# A nanobody against a DUF2911 domain-containing protein

The nanobody (VHH) described here covered a surface of a DUF2911 domain-containing protein made up of short stretches of strand and several loops. This surface offered a tryptophan and several prolines for packing, backbone groups for hydrogen bonding, and a few charged side chains, mostly basic. All structures and outcomes below were predicted by computation, and none was checked by experiment.

Target sequence: MHLRSLALAACCTLLTTATTLQINAQSGGVQTDSAQPSSKPVASPPATAEVSLNGKQLTIKYNSPRLKGRTIGTTIVPYGQVWRTGANPATTFITATNLKIGTLDVPAGTYTLYTLPSASQWLLIVNKQTGQWGTDYSQAKDLGRTPMTSKTLPASQENMSISFDHTKGATTELHVKWATTDEYVTVKAE

Starting nanobody: QVQLVESGGALVQPGGSLRLSCAASGFTFDDSLMRWYRQAPGKEREWVAGIIIDYDVISYEDSVKGRFTISRDDARNTVYLQMNSLKPEDTAVYYCAARPYSDDPFDPAIEYWGQGTQVTVSS

Residues are numbered sequentially along each chain, without an antibody numbering scheme. Each variant changed the binder and was compared with the parent sequence, meaning the best design up to that point. Changes were carried forward only where stated.

## Around the target's Trp133 and Pro89

The first variant was Pro100Ser/Ala109His, both changes lying in CDR3. Pro100 had only grazed the target's Trp133, while Ala109 had packed against it. Predicted binding was essentially unchanged. The binder took up a different pose, yet Ser100 still brushed the tryptophan and His109 rested on it, suggesting some latitude at these positions.

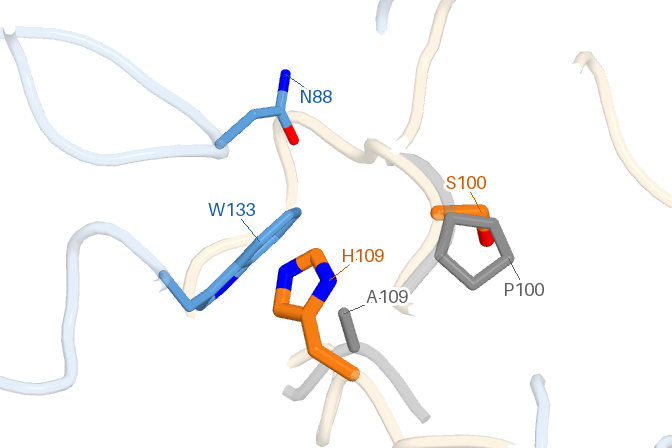
Pro100Ser/Ala109His beside target Asn88 and Trp133, with the old binder laid onto the new pose, old side chains in gray, new ones in orange and target residues in blue. Here and below, any dashes link polar atoms that lie close in one sampled model; the text counts only contacts that most of the models share.

Leu33His/Val57Leu altered a CDR1 leucine that lay against the target's Trp133 and a CDR2 valine that lay against its Thr92. The modelled interaction became far weaker, and the binder could not be placed reliably. A polar histidine may have suited the tryptophan poorly, or the longer leucine may have crowded the threonine, but the two effects could not be separated.

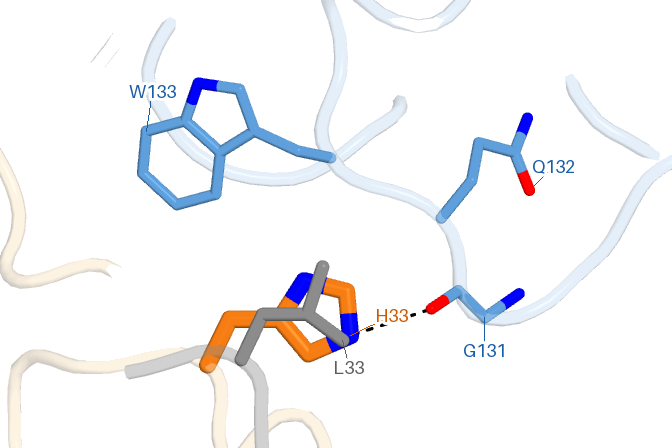
Leu33His with target Gly131, Gln132 and Trp133.

In CDR2, Ile52Phe put an aromatic ring where isoleucine had packed against the target's Pro89 and Gly131. This was predicted to impair binding severely, and no dependable pose emerged. Packing against proline and glycine brings a side chain close to the target's backbone, where there was probably little room for a ring.

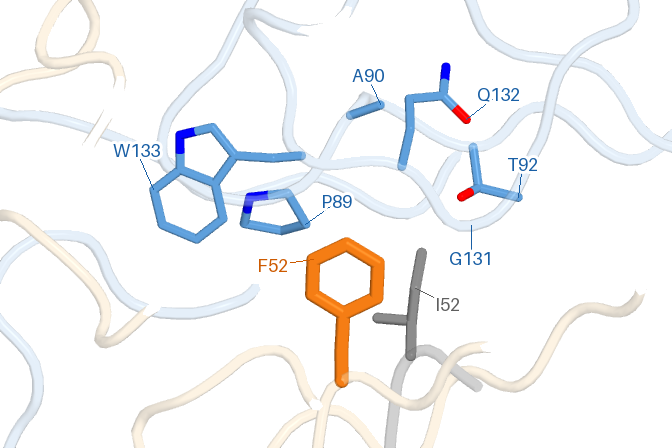
Ile52Phe among target residues including Pro89, Thr92, Gly131 and Trp133.

## CDR3 and CDR2 against the target's loops

Phe106Trp enlarged a CDR3 side chain that had rested on the target's Arg70 and Ile76. The change was predicted to be harmless, though it brought no gain. In a shifted pose, Trp106 kept only the arginine contact, and the binder's Pro105 lost both its packing on target Pro65 and its backbone hydrogen bond to target Arg84. This part of the interface seemed able to absorb some rearrangement.

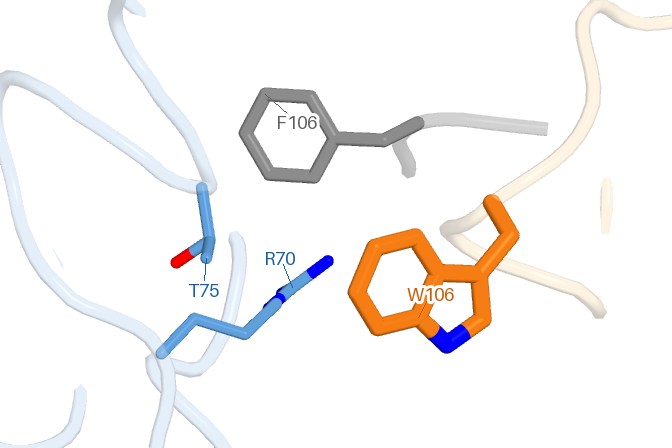
Phe106Trp near target Arg70 and Thr75, with the old binder superimposed on the new pose.

The binder's Ser59, in CDR2, had formed a hydrogen bond to the backbone of target Thr130. With Ser59Lys, predicted binding was sharply reduced, and the binder's placement became uncertain. Lysine can donate hydrogen bonds, but its charged tip probably reached too far to stand in for the short serine hydroxyl.

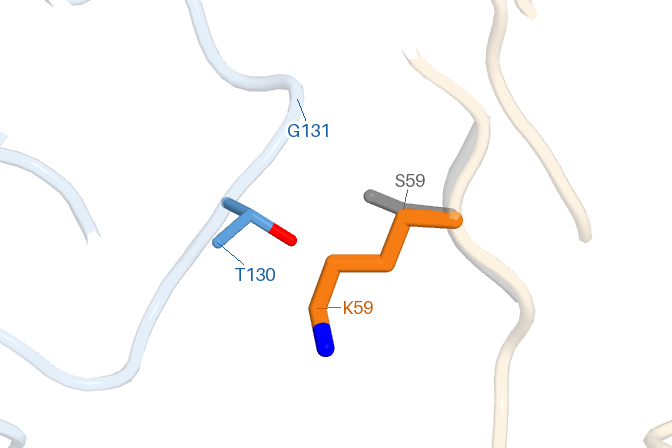
Ser59Lys laid onto the earlier design's pose, next to target Thr130 and Gly131.

Tyr101Leu replaced a CDR3 ring that had touched the target's Asn63, Asn88, Pro89 and Trp133. The variant underperformed badly in silico and gave no trustworthy model of the complex. The broad, flat tyrosine had spanned separate segments of the target, which a shorter, branched leucine presumably could not do.

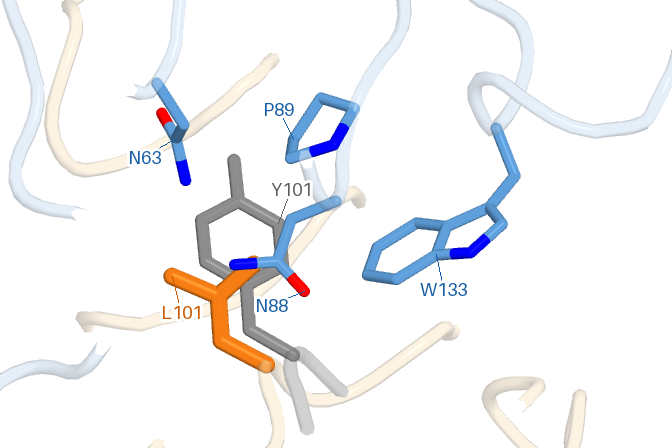
Tyr101Leu with target Asn63, Asn88, Pro89 and Trp133.

## The rim of the interface

Asp54Gly removed a CDR2 side chain that made only glancing contact with the target's Pro46. It was predicted to be very harmful. Gly54 had no stable contact, and as the pose moved, binder Tyr55 lost its hydrogen bond to the backbone of target Tyr62 and binder Tyr101 came away from target Asn63. The aspartate may have helped hold CDR2 in shape, a role that flexible glycine would fill poorly.

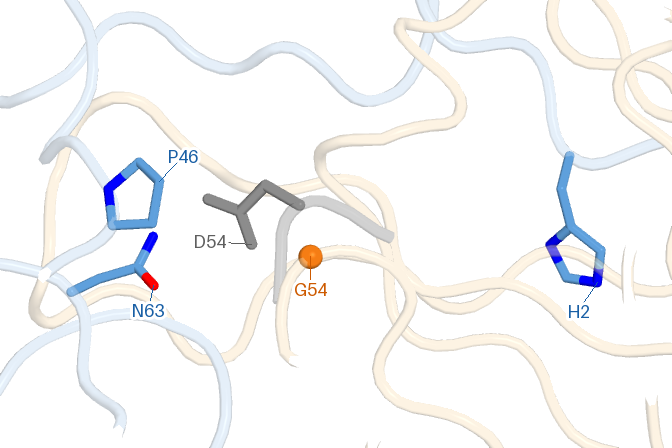
Asp54Gly with target His2, Pro46 and Asn63.

At the end of CDR3, Tyr112Ser changed a residue with no lasting contact with the target. Predicted binding stayed about the same. The pose shifted, but the serine likewise found no regular partner, consistent with a position that contributed little to the interface.

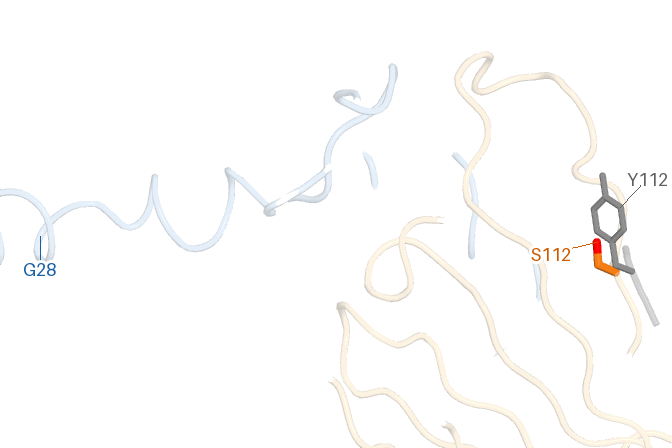
Tyr112Ser and target Gly28.

## The target's Thr130–Asp136 loop and nearby strands

Arg99Glu reversed the charge of a CDR3 residue that had lain against the target's Trp133. The modelled interaction weakened greatly. Glu99 still reached the tryptophan but sat close to the target's Asp136, and binder Tyr101 lost its contact with target Asn63. Repulsion between the two carboxylates was a likely contributor.

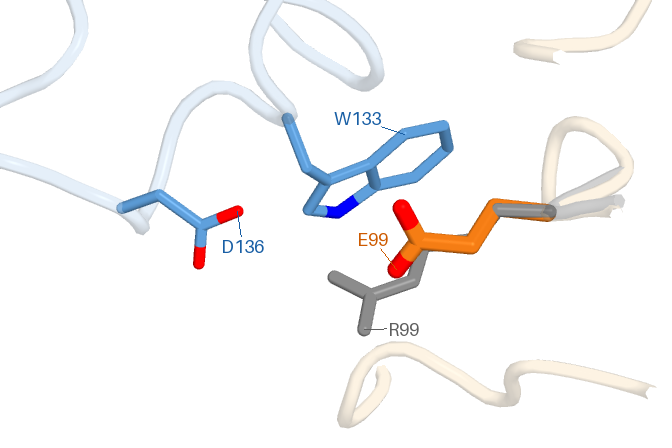
Arg99Glu beside target Trp133 and Asp136.

Ile52Asn exchanged the isoleucine on the target's Pro89 and Gly131 for a polar residue of similar size. Predicted binding fell steeply, and no convincing pose was found. An amide is costly to bury without hydrogen-bond partners, so this spot probably called for a nonpolar side chain.

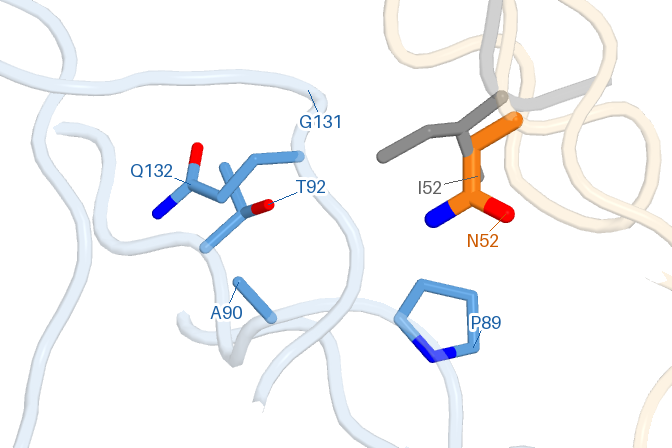
Ile52Asn with target Pro89, Ala90, Thr92, Gly131 and Gln132.

Ile52Ala cut the same side chain back to a methyl group. This variant underperformed the parent sequence by a wide margin in silico. Ala52 touched target Pro89 but no longer Gly131, and in the shifted pose the binder's Tyr55 and Ser59 lost their hydrogen bonds to the backbone of target Tyr62, Asn63 and Thr130. A new salt bridge from binder Arg99 to target Asp136 did not compensate, nor did packing of binder Phe106 on target Val77 and Trp83. The isoleucine's bulk appeared to seat CDR2 for hydrogen bonding.

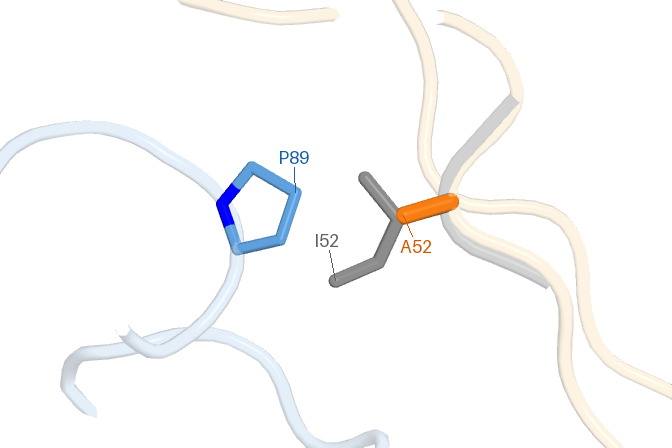
Ile52Ala at target Pro89, with the old binder overlaid on the new pose.

Tyr55Trp/Arg99Lys combined changes in CDR2 and CDR3. Tyr55 had packed against the target's Lys61, Tyr62, Pro89 and Thr92 and made hydrogen bonds along the strand from Lys61 to Asn63, while Arg99 had leaned on target Trp133. Together the changes were predicted to be harmless. Both new residues kept the packing in a shifted pose, although the hydrogen bonds at position 55 disappeared, as did the contact between binder Tyr101 and target Asn63. Those bonds therefore seemed dispensable here, and lysine plausibly preserved the length and charge of arginine.

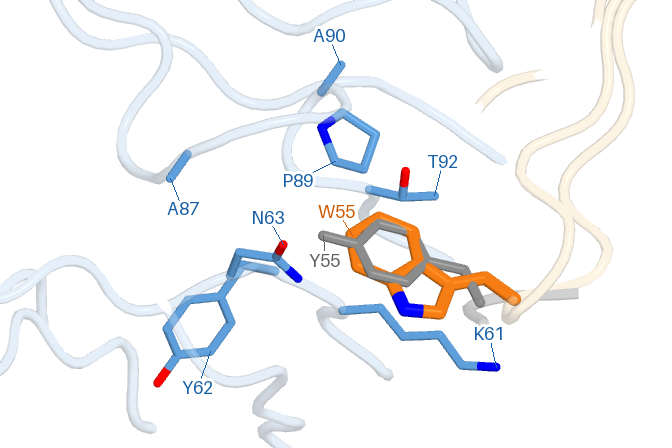
Tyr55Trp among target residues including Lys61, Tyr62, Asn63, Pro89 and Thr92.

Ser59Thr added a methyl group to the serine that bonded to the backbone of target Thr130. Predicted binding was reduced, though less than with lysine. Thr59 packed against that residue without the hydrogen bond. As the pose adjusted, binder Arg99 gained a salt bridge to target Asp136 and binder Pro105 met target Arg70, while binder Tyr101 left target Asn63. The added branch may have kept the hydroxyl from lining up with the backbone.

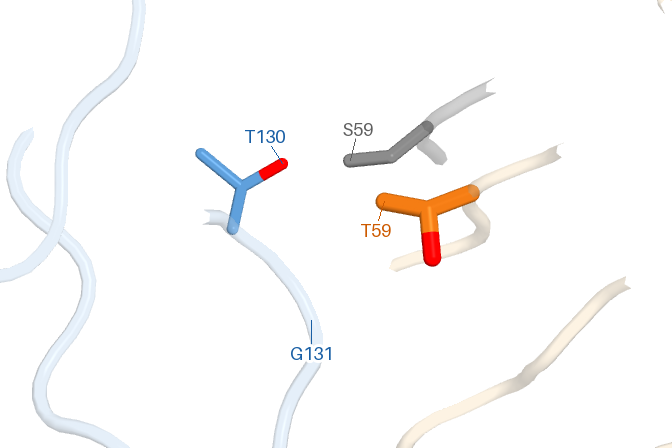
Ser59Thr next to target Thr130 and Gly131.

Arg99Gly removed the long CDR3 side chain that lay on the target's Trp133. The change was predicted to impair binding heavily and left the complex without a well-defined pose. Lost packing, lost positive charge and a looser loop could all have contributed. Of the replacements tried at this position, only the long, basic lysine was tolerated.

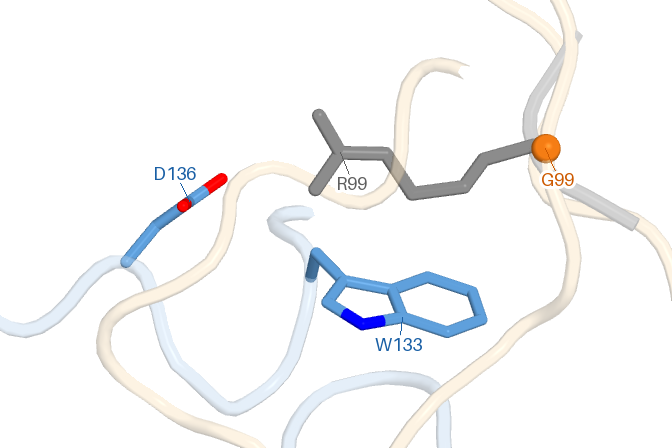
Arg99Gly placed on the earlier design's pose, with target Trp133 and Asp136.

## CDR1 and CDR2 at the target's Val42 and Pro89

Asp31Asn neutralized a CDR1 residue that just brushed the target's Val42. The modelled interaction became stronger, and this variant became the parent sequence. The pose shifted, but Asn31 still only skimmed the valine, so the contacts did not explain the gain.

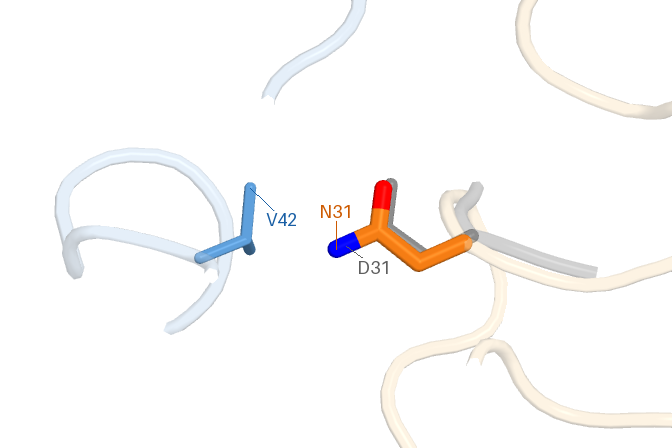
Asp31Asn near target Val42.

On this background, Ile52Lys placed a long, charged side chain where isoleucine met the target's Pro89 and Gly131. Predicted binding was greatly reduced, with no reliable placement of the binder. Burying a charge there was probably unfavorable. Taken with the phenylalanine, asparagine and alanine variants, this suggested that both size and nonpolar character mattered.

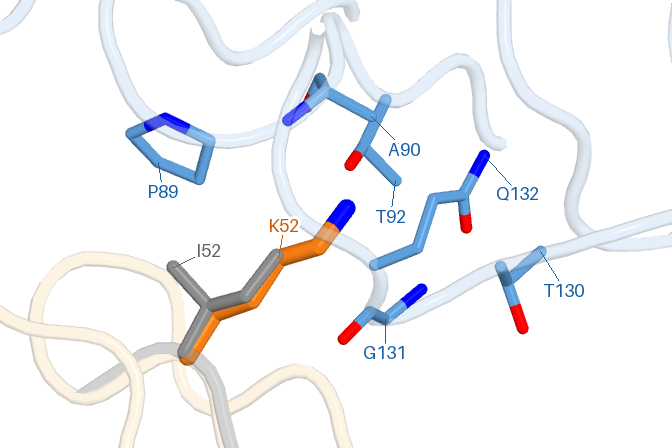
Ile52Lys laid onto the earlier design's pose, among target residues including Pro89, Thr130 and Gly131.

## The target's Arg70 loop and Lys61 strand

Phe106Asp/Ala109Gly changed two CDR3 residues that, in the current parent sequence, packed against the target's Ile76 and Trp133, respectively. The pair was predicted to improve binding and was carried forward. In the shifted pose, Asp106 formed a salt bridge with target Arg70, while Gly109 had no persistent contact. The charge pairing may have helped, as may the extra backbone freedom, but neither change was tested alone.

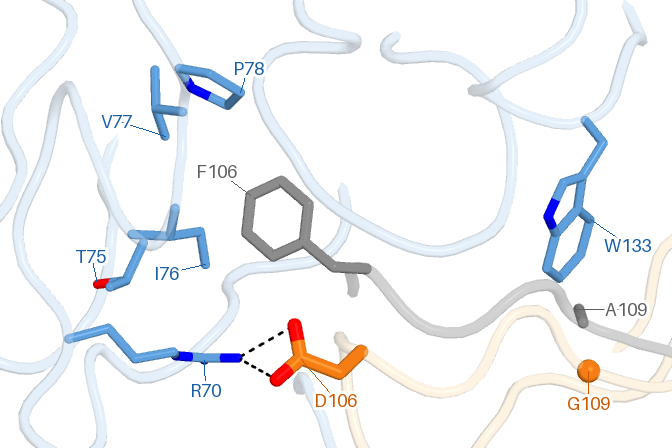
Phe106Asp/Ala109Gly with target residues including Arg70, Ile76 and Trp133.

Tyr55Leu replaced the CDR2 tyrosine, which now packed against the target's Lys61, Tyr62 and Pro89 and hydrogen-bonded along the strand from Lys61 to Asn63. The variant outperformed the parent sequence in silico and replaced it. Leu55 lay against target Pro46, Lys61 and Tyr62 and kept the backbone hydrogen bond to Lys61. With a shift in pose, binder Asp54 gained packing on target Pro46 and a hydrogen bond to target Asn63, and binder Val57 reached target Lys61. The smaller side chain may have let its neighbors settle closer to the strand. Binder Asp106 lost its salt bridge to target Arg70, so that pairing was apparently not essential.

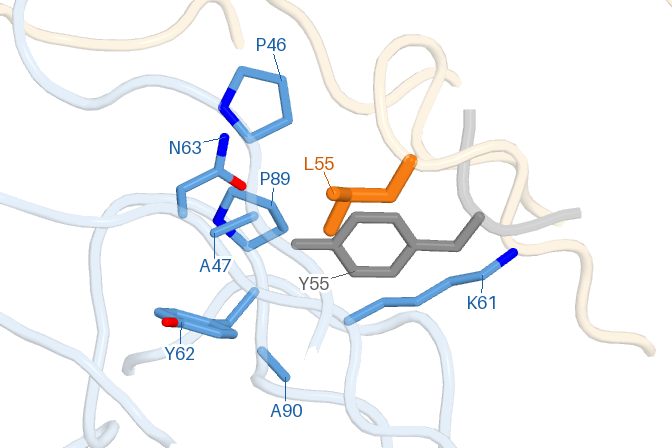
Tyr55Leu with target residues including Pro46, Lys61, Tyr62 and Asn63.

## The whole interface

The best design overall carried Asp31Asn/Tyr55Leu/Phe106Asp/Ala109Gly. It far outperformed the starting nanobody in silico, and its interface was modelled with confidence.

Final sequence: QVQLVESGGALVQPGGSLRLSCAASGFTFDNSLMRWYRQAPGKEREWVAGIIIDLDVISYEDSVKGRFTISRDDARNTVYLQMNSLKPEDTAVYYCAARPYSDDPDDPGIEYWGQGTQVTVSS

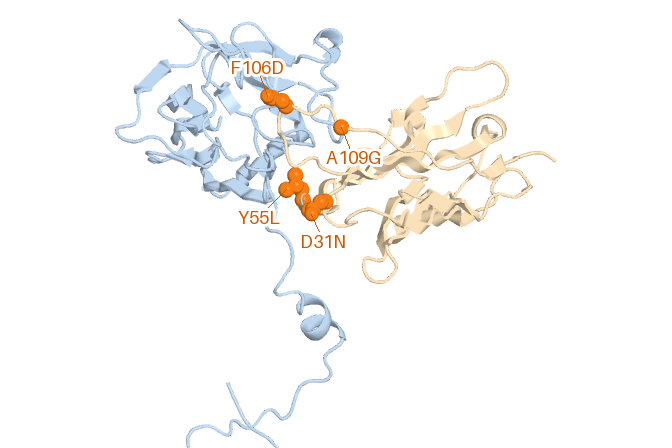
The final complex, with the target in pale blue, the binder in pale orange and the side chains that differ from the start as orange spheres.

The predictions favored a binder anchored around the target's Pro89 and Trp133. On the binder, this meant a medium-sized nonpolar isoleucine at 52, a broad aromatic ring at 101, a small serine hydroxyl at 59 for the backbone of target Thr130, and a long, basic side chain at 99. In the final model, binder Arg35 and Arg99 both paired with target Asp136. Binder Leu33 and Val57 added nonpolar packing, although they were only ever changed together.

Along the target's Lys61 strand, the models preferred leucine to tyrosine at binder position 55, with aspartate kept at 54. Binder Asp103 and Asp104 matched the target's Lys40 and Arg70 but were never varied. Asparagine was favored over aspartate at binder position 31, as was the pairing of Asp106 with Gly109, while positions 100 and 112 appeared permissive. The changes to avoid, on these predictions, were a bulky, tiny, polar or charged residue at 52, a longer or branched one at 59, loss of the ring at 101, glycine at 54 or 99, and negative charge beside the target's Asp136.